The target is a tetratricopeptide repeat family protein from Rickettsia bellii.

Target sequence: MFQELYPSNHSYIAALLNSIGLSYKDLGNPAKALIYYKGALEIYQTLYQDNPLHIVSMLNTFNSIGAAYYKLGNTSEGLKYLKYVLEMYKALYQNNNPYIASALNNVGEAYKGLANISKGLEYLEEALNMNQKLYKCNHSSIAGSLDNVSLAYEKLKDTNKSIELCKQAYLMCRSQDLILQTL

Starting binder: RRRRSFDDDGDDRERQIRRFLNMTVEELEALLKFIESMKDSASPEMKPLLEPAIEFLKFIIPIVIAKQ

A model of the two together, with the target as the first chain:
């Protein structure tokens, strides 16, 4: 768990620019979102140079930029940002970690978007394996990874594998909901 | 069926807005003064991005005052 950072004027401004970018993304304008995310990244990179505890905020912005490029159809550029996030989290965490699993999913989805389904599947299956180790039982993150892998197999025309994984994801979400309702 | 790709987090935006609403008027006014100064020296690419941020702070300050 990272120690909480003390807010500074620059960190508040970067967070505000990022939030404006999120608003443009939600309005369906990834081009404007990207501009605001890059503004936020400029500030976070300066903050990170002075204090390495800004790493998580900086990497979250890298993710947002990668996603915006993906939405714009420039997935090869987005992949550069998403792979950097994955590499940085792997350097920070030597073991299974939710940040690594999320970064693996994002890289895998970017490769799938570039029609490199086999490479995408490698990353998506690694994310599934990591989520299974992290949670050990029914969990929405495992179901999400199962969905991602299922869609990759569908693109490879392995319909039987895709259906089996989709079924596992559905049953996992249903079981989790029943457990939560009982509590 | 919901697909699980790319971080999409409206909760992060709501958390950030609540963070600003929990700041004191003095802190918000100092931040507003700071960002206005930053805009004066900002690059041509950054200047137009700071305007909506300034407008947000000007919008928030009366709300925080009224909550006291």
């Amino acid at each position: 768990m990272f120690q909480e950072l003390y807010p500074s004027n620059h960190s508040y401004i970067a967070a505000l620019l990022n939030s404006i970018g999120l608003s443009y993304k939600d309005l369906g304008n990834p081009a404007k979102a990207l501009i605001y995310y890059k503004g936020a990244l400029e500030i976070y990179q300066t903050l990170y140079q002075d204090n390495p505890l800004h790493i998580v905020s900086m990497l979250n912005t890298f993710n947002s930029i990668g996603a915006a490029y993906y939405k714009l159809g420039n997935t090869s550029e987005g992949l550069k940002y998403l792979k950097y996030v994955l590499e940085m989290y792997k350097a920070l965490y030597q073991n299974n970690n939710p940040y690594i699993a999320s970064a693996l999913n994002n890289v895998g989805e970017a490769y799938k978007g570039l029609a490199n389904i086999s490479k995408g599947l490698e990353y998506l299956e690694e994310a599934l394996n990591m989520n299974q180790k992290l949670y050990k039982c029914n969990h929405s993150s495992i179901a999400g990874s199962l969905d991602n892998v299922s869609l990759a197999y569908e693109k490879l025309k392995d319909t039987n594998k895709s259906i089996e994984l989709c079924k596992q994801a559905y049953l996992m979400c249903r079981s989790q909901d029943l457990i939560l309702q009982t509590l | 069926r919901r697909r699980r790709s790319f971080d999409d987090d409206g909760d992060d935006r709501e958390r950030q807005i609540r963070r600003f609403l929990n700041m004191t008027v003095e802190e918000l006014e100092a931040l507003l003064k700071f960002i206005e100064s930053m805009k004066d020296s900002a690059s041509p690419e950054m200047k137009p991005l700071l305007e909506p941020a300034i407008e947000f702070l000007k919008f928030i300050i009366p709300i925080v005052i009224a909550k006291q």

All structures and effects on binding described here come from computational prediction, and none from laboratory measurement.

## Variant 1: positions 9 and 16

With D to A at position 9 and Q to I at position 16, the modelled interaction gets stronger. In the binder's first helix, Q16 only grazes target A15 and S19, whereas I16 packs against A15, a small nonpolar partner suited to a hydrocarbon side chain. Loop residue 9 gives up faint contacts with target L22 and K25. The new packing plausibly helps, though neither mutation is tested alone. Both carry forward into the reference, the best design so far.

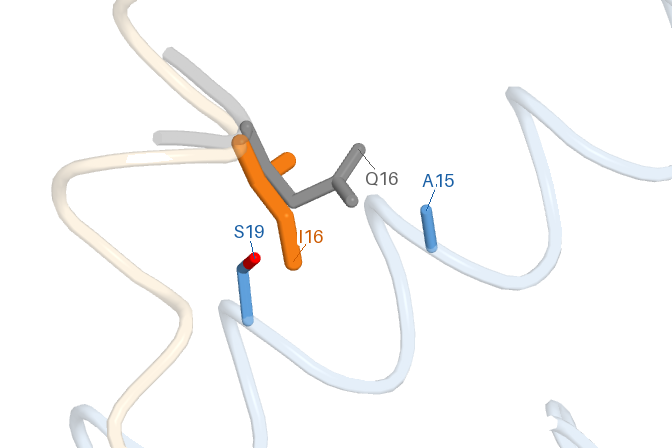
Q to I at position 16 beside target A15 and S19, with the old side chain gray, the new one orange and target residues blue. Dashes in these pictures mark polar contacts in a single prediction; the text counts only contacts that most of the models share.

## Variant 2: positions 3, 5 and 38

Together, R to P at position 3, S to L at position 5 and M to K at position 38 are predicted to be very harmful. In the loop, P3 stays marginal and L5 gains packing on target Y70 and E109. In the second helix, however, M38 rests on target H10, I13 and I43, and K38 holds no steady contact. A charge facing this largely hydrophobic patch is the likeliest cause.

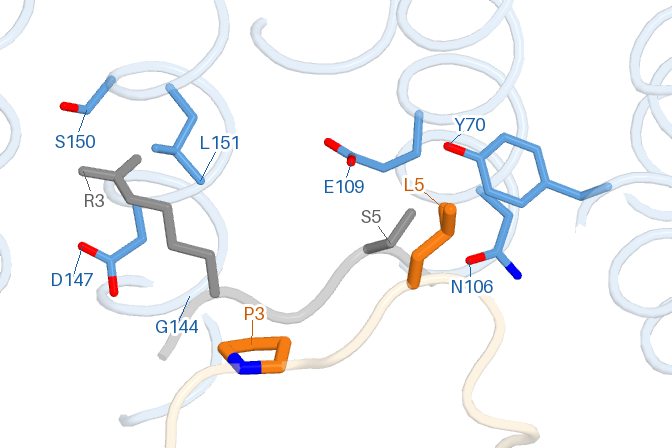
S to L at position 5 and R to P at position 3, with target residues including Y70, E109 and G144.

## Variant 3: positions 38 and 56

M to W at position 38 and F to L at position 56 strengthen the modelled interaction. W38 meets the same target H10, I13 and I43 as methionine, and its broad ring may cover them more fully. In the third helix, L56 keeps the phenylalanine's contact with target L16, while binder F20 now reaches target A15. The credit cannot be divided, and both mutations join the reference.

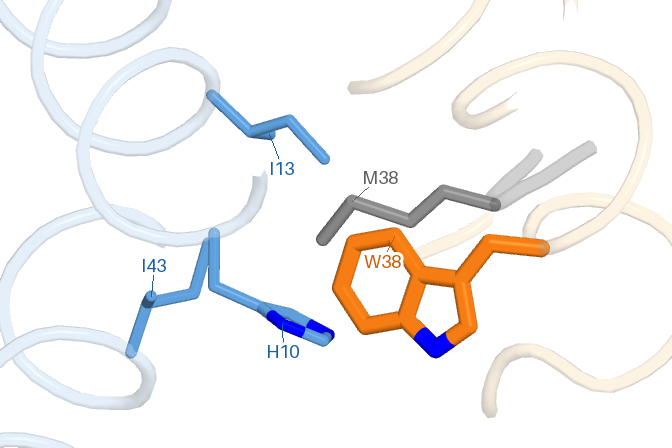
M to W at position 38, with target H10, I13 and I43.

## Variant 4: positions 8 and 35

D to E at position 8 and I to V at position 35 are predicted to be harmless. Loop residue D8 just brushes target N63, while the longer E8 forms a salt bridge with target K25. In the second helix, valine still packs on target I13. The bridge brings no net gain, perhaps because water competes for the charges, and the reference stays.

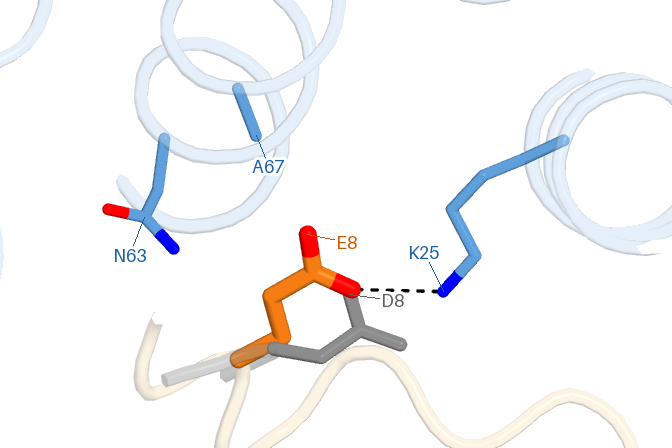
D to E at position 8, with target K25, N63 and A67.

## Variant 5: positions 20 and 53

The modelled interaction gets much weaker with F to M at position 20 and A to E at position 53. In the reference, binder F20 in the first helix covers target Y12, A15 and L16, and binder A53 in the third also rests on target L16. The variant cannot be placed with confidence, so its contacts are unknown. Losing a ring and pushing a carboxylate toward a leucine could each disrupt this nonpolar core.

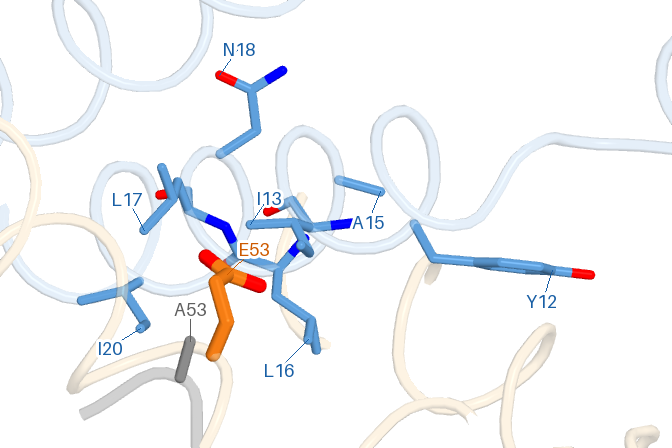
A to E at position 53, with the variant laid onto the earlier pose near target L16 and its neighbors.

## Variant 6: positions 2, 11 and 23

R to E at position 2, D to E at position 11 and M to L at position 23 leave the modelled interaction about the same. All lie in loops. Position 2 loses a faint contact with target D147, E11 only skims target L22, and L23 packs on target Y12 as methionine does. Little of substance seems to be lost or gained, and none of the mutations is kept.

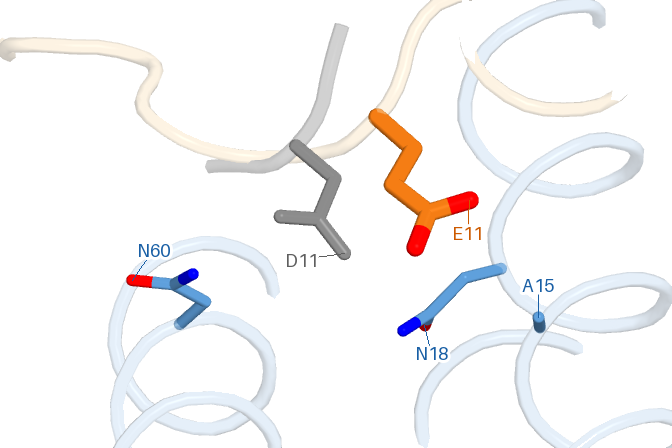
D to E at position 11, with target A15, N18 and N60.

## Variant 7: positions 1, 13 and 52

Combining R to Q at position 1, R to K at position 13 and P to E at position 52 is predicted to be very harmful. Position 1 has no steady contact either way. In the first helix, R13 lies along target S19, L22 and S23 and hydrogen-bonds to S23; lysine, lacking the flat guanidinium group, keeps none of this.

In the third helix, E52 retains the proline's packing on target Y36, hydrogen-bonds to target Y24 and Y36, and forms a salt bridge with target K32. Yet the binder shifts, and its I16 and F20 lose packing. The new polar bonds apparently cannot repay these losses.

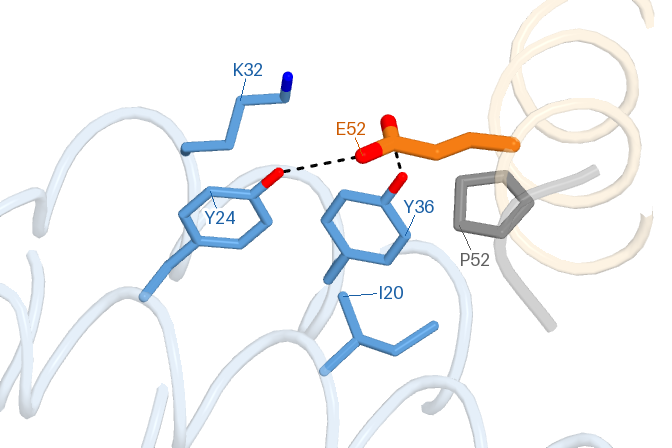
P to E at position 52, with target I20, Y24, K32 and Y36.

## Variant 8: positions 8, 11 and 12

D to R at position 8, D to E at position 11 and D to Y at position 12 greatly weaken the modelled interaction. The original loop aspartates touch the target only lightly. Y12 now packs on target N60, but R8 and E11 find no steady partner, and binder R13 loses target S23. Since E11 is tolerated in variant 6, suspicion falls on the other mutations: R8 may be repelled by target K25, or the tyrosine may distort the loop.

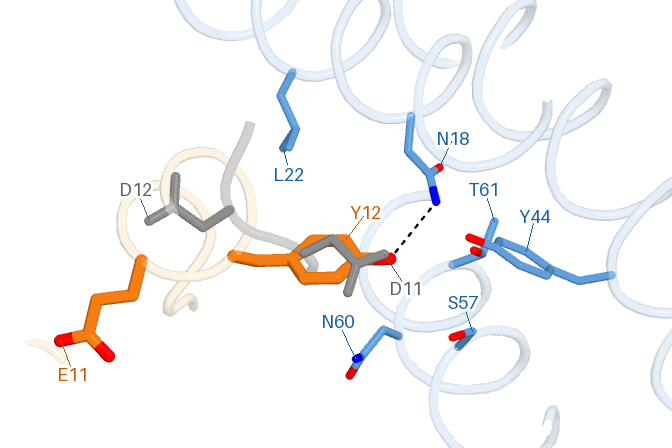
D to Y at position 12 and D to E at position 11, with target residues including N18, L22 and N60.

## Variant 9: positions 1 and 3

The predicted effect of R to K at position 1 and R to N at position 3 is neutral. Position 1 remains free, and N3 loses the arginine's packing on target L151, while binder R2 picks up a salt bridge with target D147. The tip of the chain seems able to trade one contact for another. The reference is unchanged.

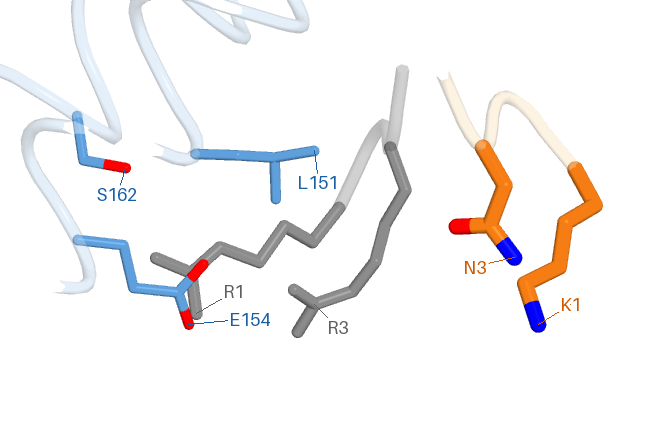
R to N at position 3 and R to K at position 1, with target L151, E154 and S162.

## Variant 10: positions 2 and 4

R to S at position 2 and R to D at position 4 also prove harmless in the model. R2 only grazes target D147, R4 packs on target G144 and N148, and neither replacement holds a steady contact. Even a charge reversal is tolerated, suggesting that these arginines contribute little. With no gain, the mutations are set aside.

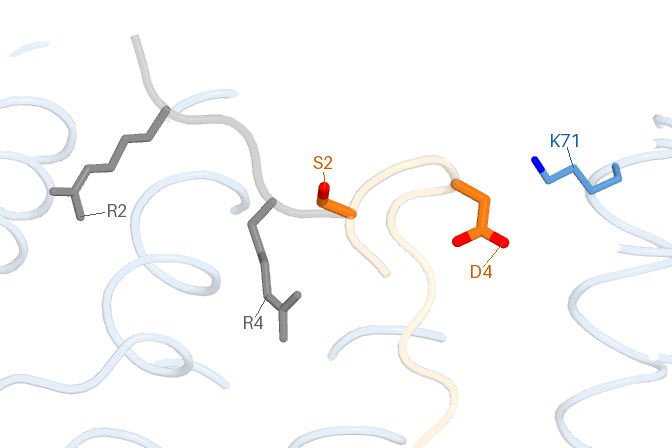
R to D at position 4 and R to S at position 2 near target K71, with the old binder laid onto the new pose.

## Variant 11: positions 5, 11 and 52

S to P at position 5, D to M at position 11 and P to K at position 52 are predicted to be helpful. Where D11 only brushes target N18, L22 and N60, the longer, uncharged M11 packs against them. K52 keeps target Y36 and adds target I20, presumably through the hydrocarbon part of its side chain. P5 remains peripheral, though it may stiffen the loop. The added packing is a plausible explanation, and the mutations enter the reference together.

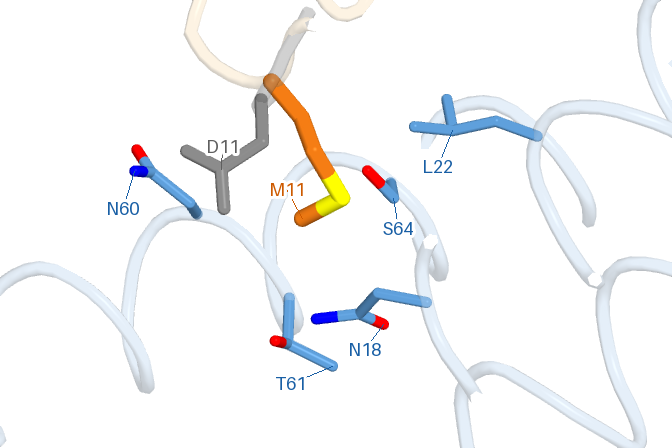
D to M at position 11, with target N18, L22, N60, T61 and S64.

## Variant 12: positions 16 and 49

After I to R at position 16 and L to F at position 49, the modelled interaction is far weaker. In the reference, binder I16 sits on target A15 and S19, and binder L49 in the third helix fits against target L17, I35 and Y36. No reliable arrangement emerges for the variant. A long, charged side chain facing small residues, or a rigid ring crowding the leucine's site, could be responsible.

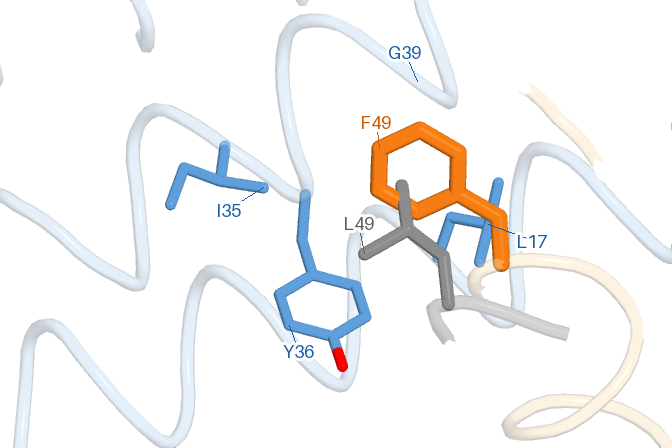
L to F at position 49, with target L17, I35, Y36 and G39.

## Variant 13: positions 6 and 49

F to E at position 6 with L to M at position 49 is predicted to do serious harm. F6 ties the loop to target A67, Y70, L82 and N106, and glutamate abandons this mostly nonpolar site. M49 keeps target I35 and Y36 but exchanges L17 for G39. The binder shifts, and its M11 leaves target N18 and L22. Loss of the aromatic anchor probably matters, although M49 may add to the damage.

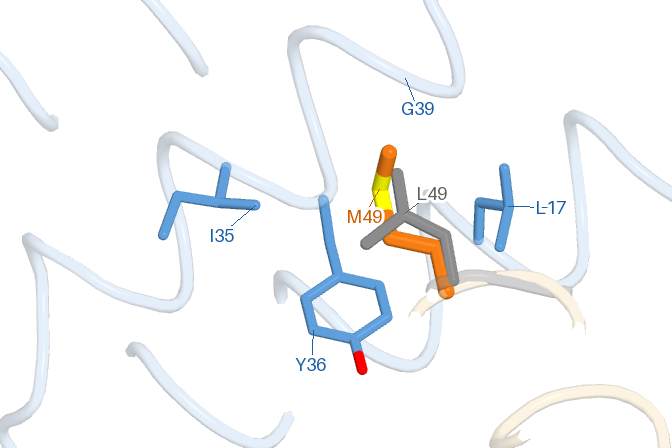
L to M at position 49, with target L17, I35, Y36 and G39.

## Variant 14: positions 6, 12 and 16

The modelled interaction weakens with F to N at position 6, D to F at position 12 and I to E at position 16. N6 vacates the phenylalanine's site, F12 finds no partner, and E16 loses target A15 and only skims S19. Again the binder shifts and its M11 loses packing. A ring added at position 12 does not appear to replace the one removed at position 6.

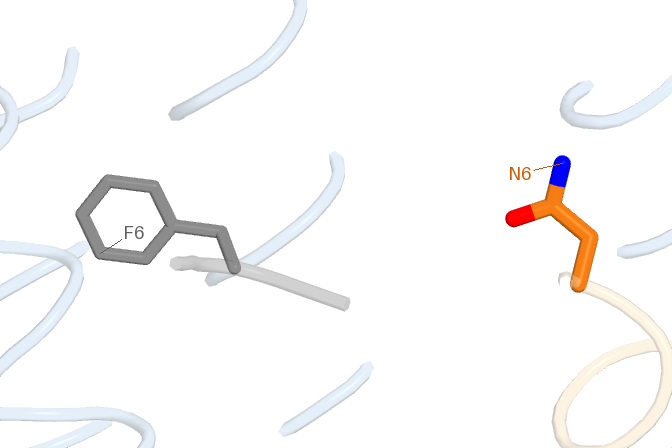
F to N at position 6, with the old binder laid onto the new pose and no target residue close enough to draw.

## Variant 15: positions 8 and 16

D to V at position 8 and I to M at position 16 are predicted to be harmful. In the current reference, D8 forms a salt bridge with target K25; valine trades it for packing on the polar target N60 and N63. M16 keeps target S19 but moves from A15 to N18. Either change could explain the decline, and hydrophobic character alone seems insufficient at these sites.

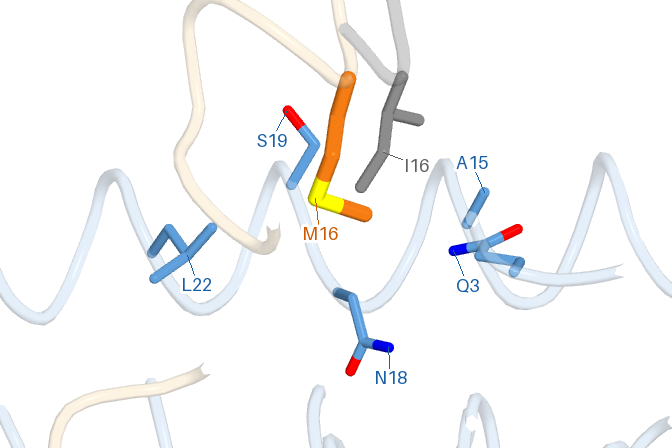
I to M at position 16, with target residues including A15, N18 and S19.

## Variant 16: positions 3 and 23

R to Q at position 3 and M to F at position 23 make the modelled interaction weaker. Q3 loses the arginine's contact with target G144, while F23 still packs on target Y12. The binder shifts, loosening its M11 and R13. Because asparagine at position 3 and leucine at position 23 are tolerated in earlier variants, the bulkier ring is the likelier cause, though the contacts do not settle it.

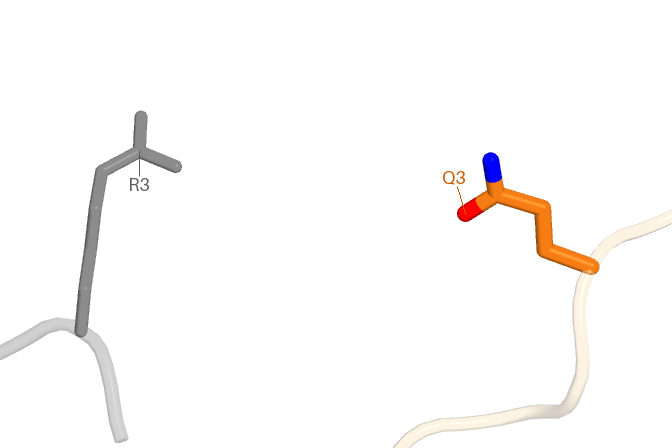
R to Q at position 3, with the old binder laid onto the new pose and no target residue close enough to draw.

## Variant 17: positions 6, 12 and 31

F to W at position 6, D to I at position 12 and L to F at position 31 sharply weaken the modelled interaction. W6 keeps target A67, L82 and N106 but loses Y70, and I12 packs on target L22. In the second helix, F31 adds target I13 and L16 to the leucine's N9 and Y12. Meanwhile binder M11 loses target N18 and L22, and binder R13 loses target S19. The larger side chains may be displacing well-seated neighbors.

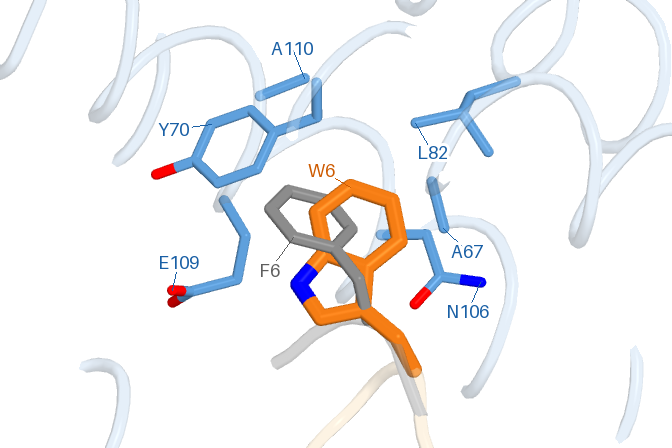
F to W at position 6, with target A67, Y70, L82, N106, E109 and A110.

## What the target favors

The best design is variant 11, predicted to bind far better than the start. It carries A9, I16, W38, L56, P5, M11 and K52.

Final binder: RRRRPFDDAGMDRERIIRRFLNMTVEELEALLKFIESWKDSASPEMKPLLEKAIELLKFIIPIVIAKQ

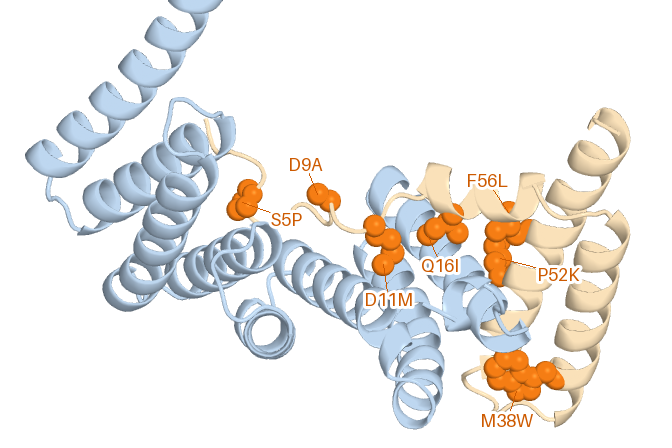
The final complex, with the target pale blue, the binder pale orange and side chains that differ from the start as orange spheres.

The predictions favor a hydrophobic core on the target's N-terminal helices. Binder F20, A53, L56 and L57 surround target L16, while binder M23, L31, F34, I35 and W38 cover the patch around target Y12 and I13. Binder L49 and K52 meet target Y36. The preferred side chains are aromatic at positions 20 and 38, small at 53, leucine at 49 and isoleucine at 16.

Beyond this core, they favor phenylalanine at position 6 against target A67, Y70 and L82, an acid at 8 near target K25, methionine at 11 on target L22, and arginine at 13 along target S19 and S23. The N-terminal arginines tolerate several replacements.

Since mutations come in groups, the warnings are inferences. The predictions argue against charges at positions 6, 16, 38 and 53, larger rings at 6, 23, 31 and 49, and hydrophobic bulk at 12. New contacts appear most useful when they leave the existing packing in place.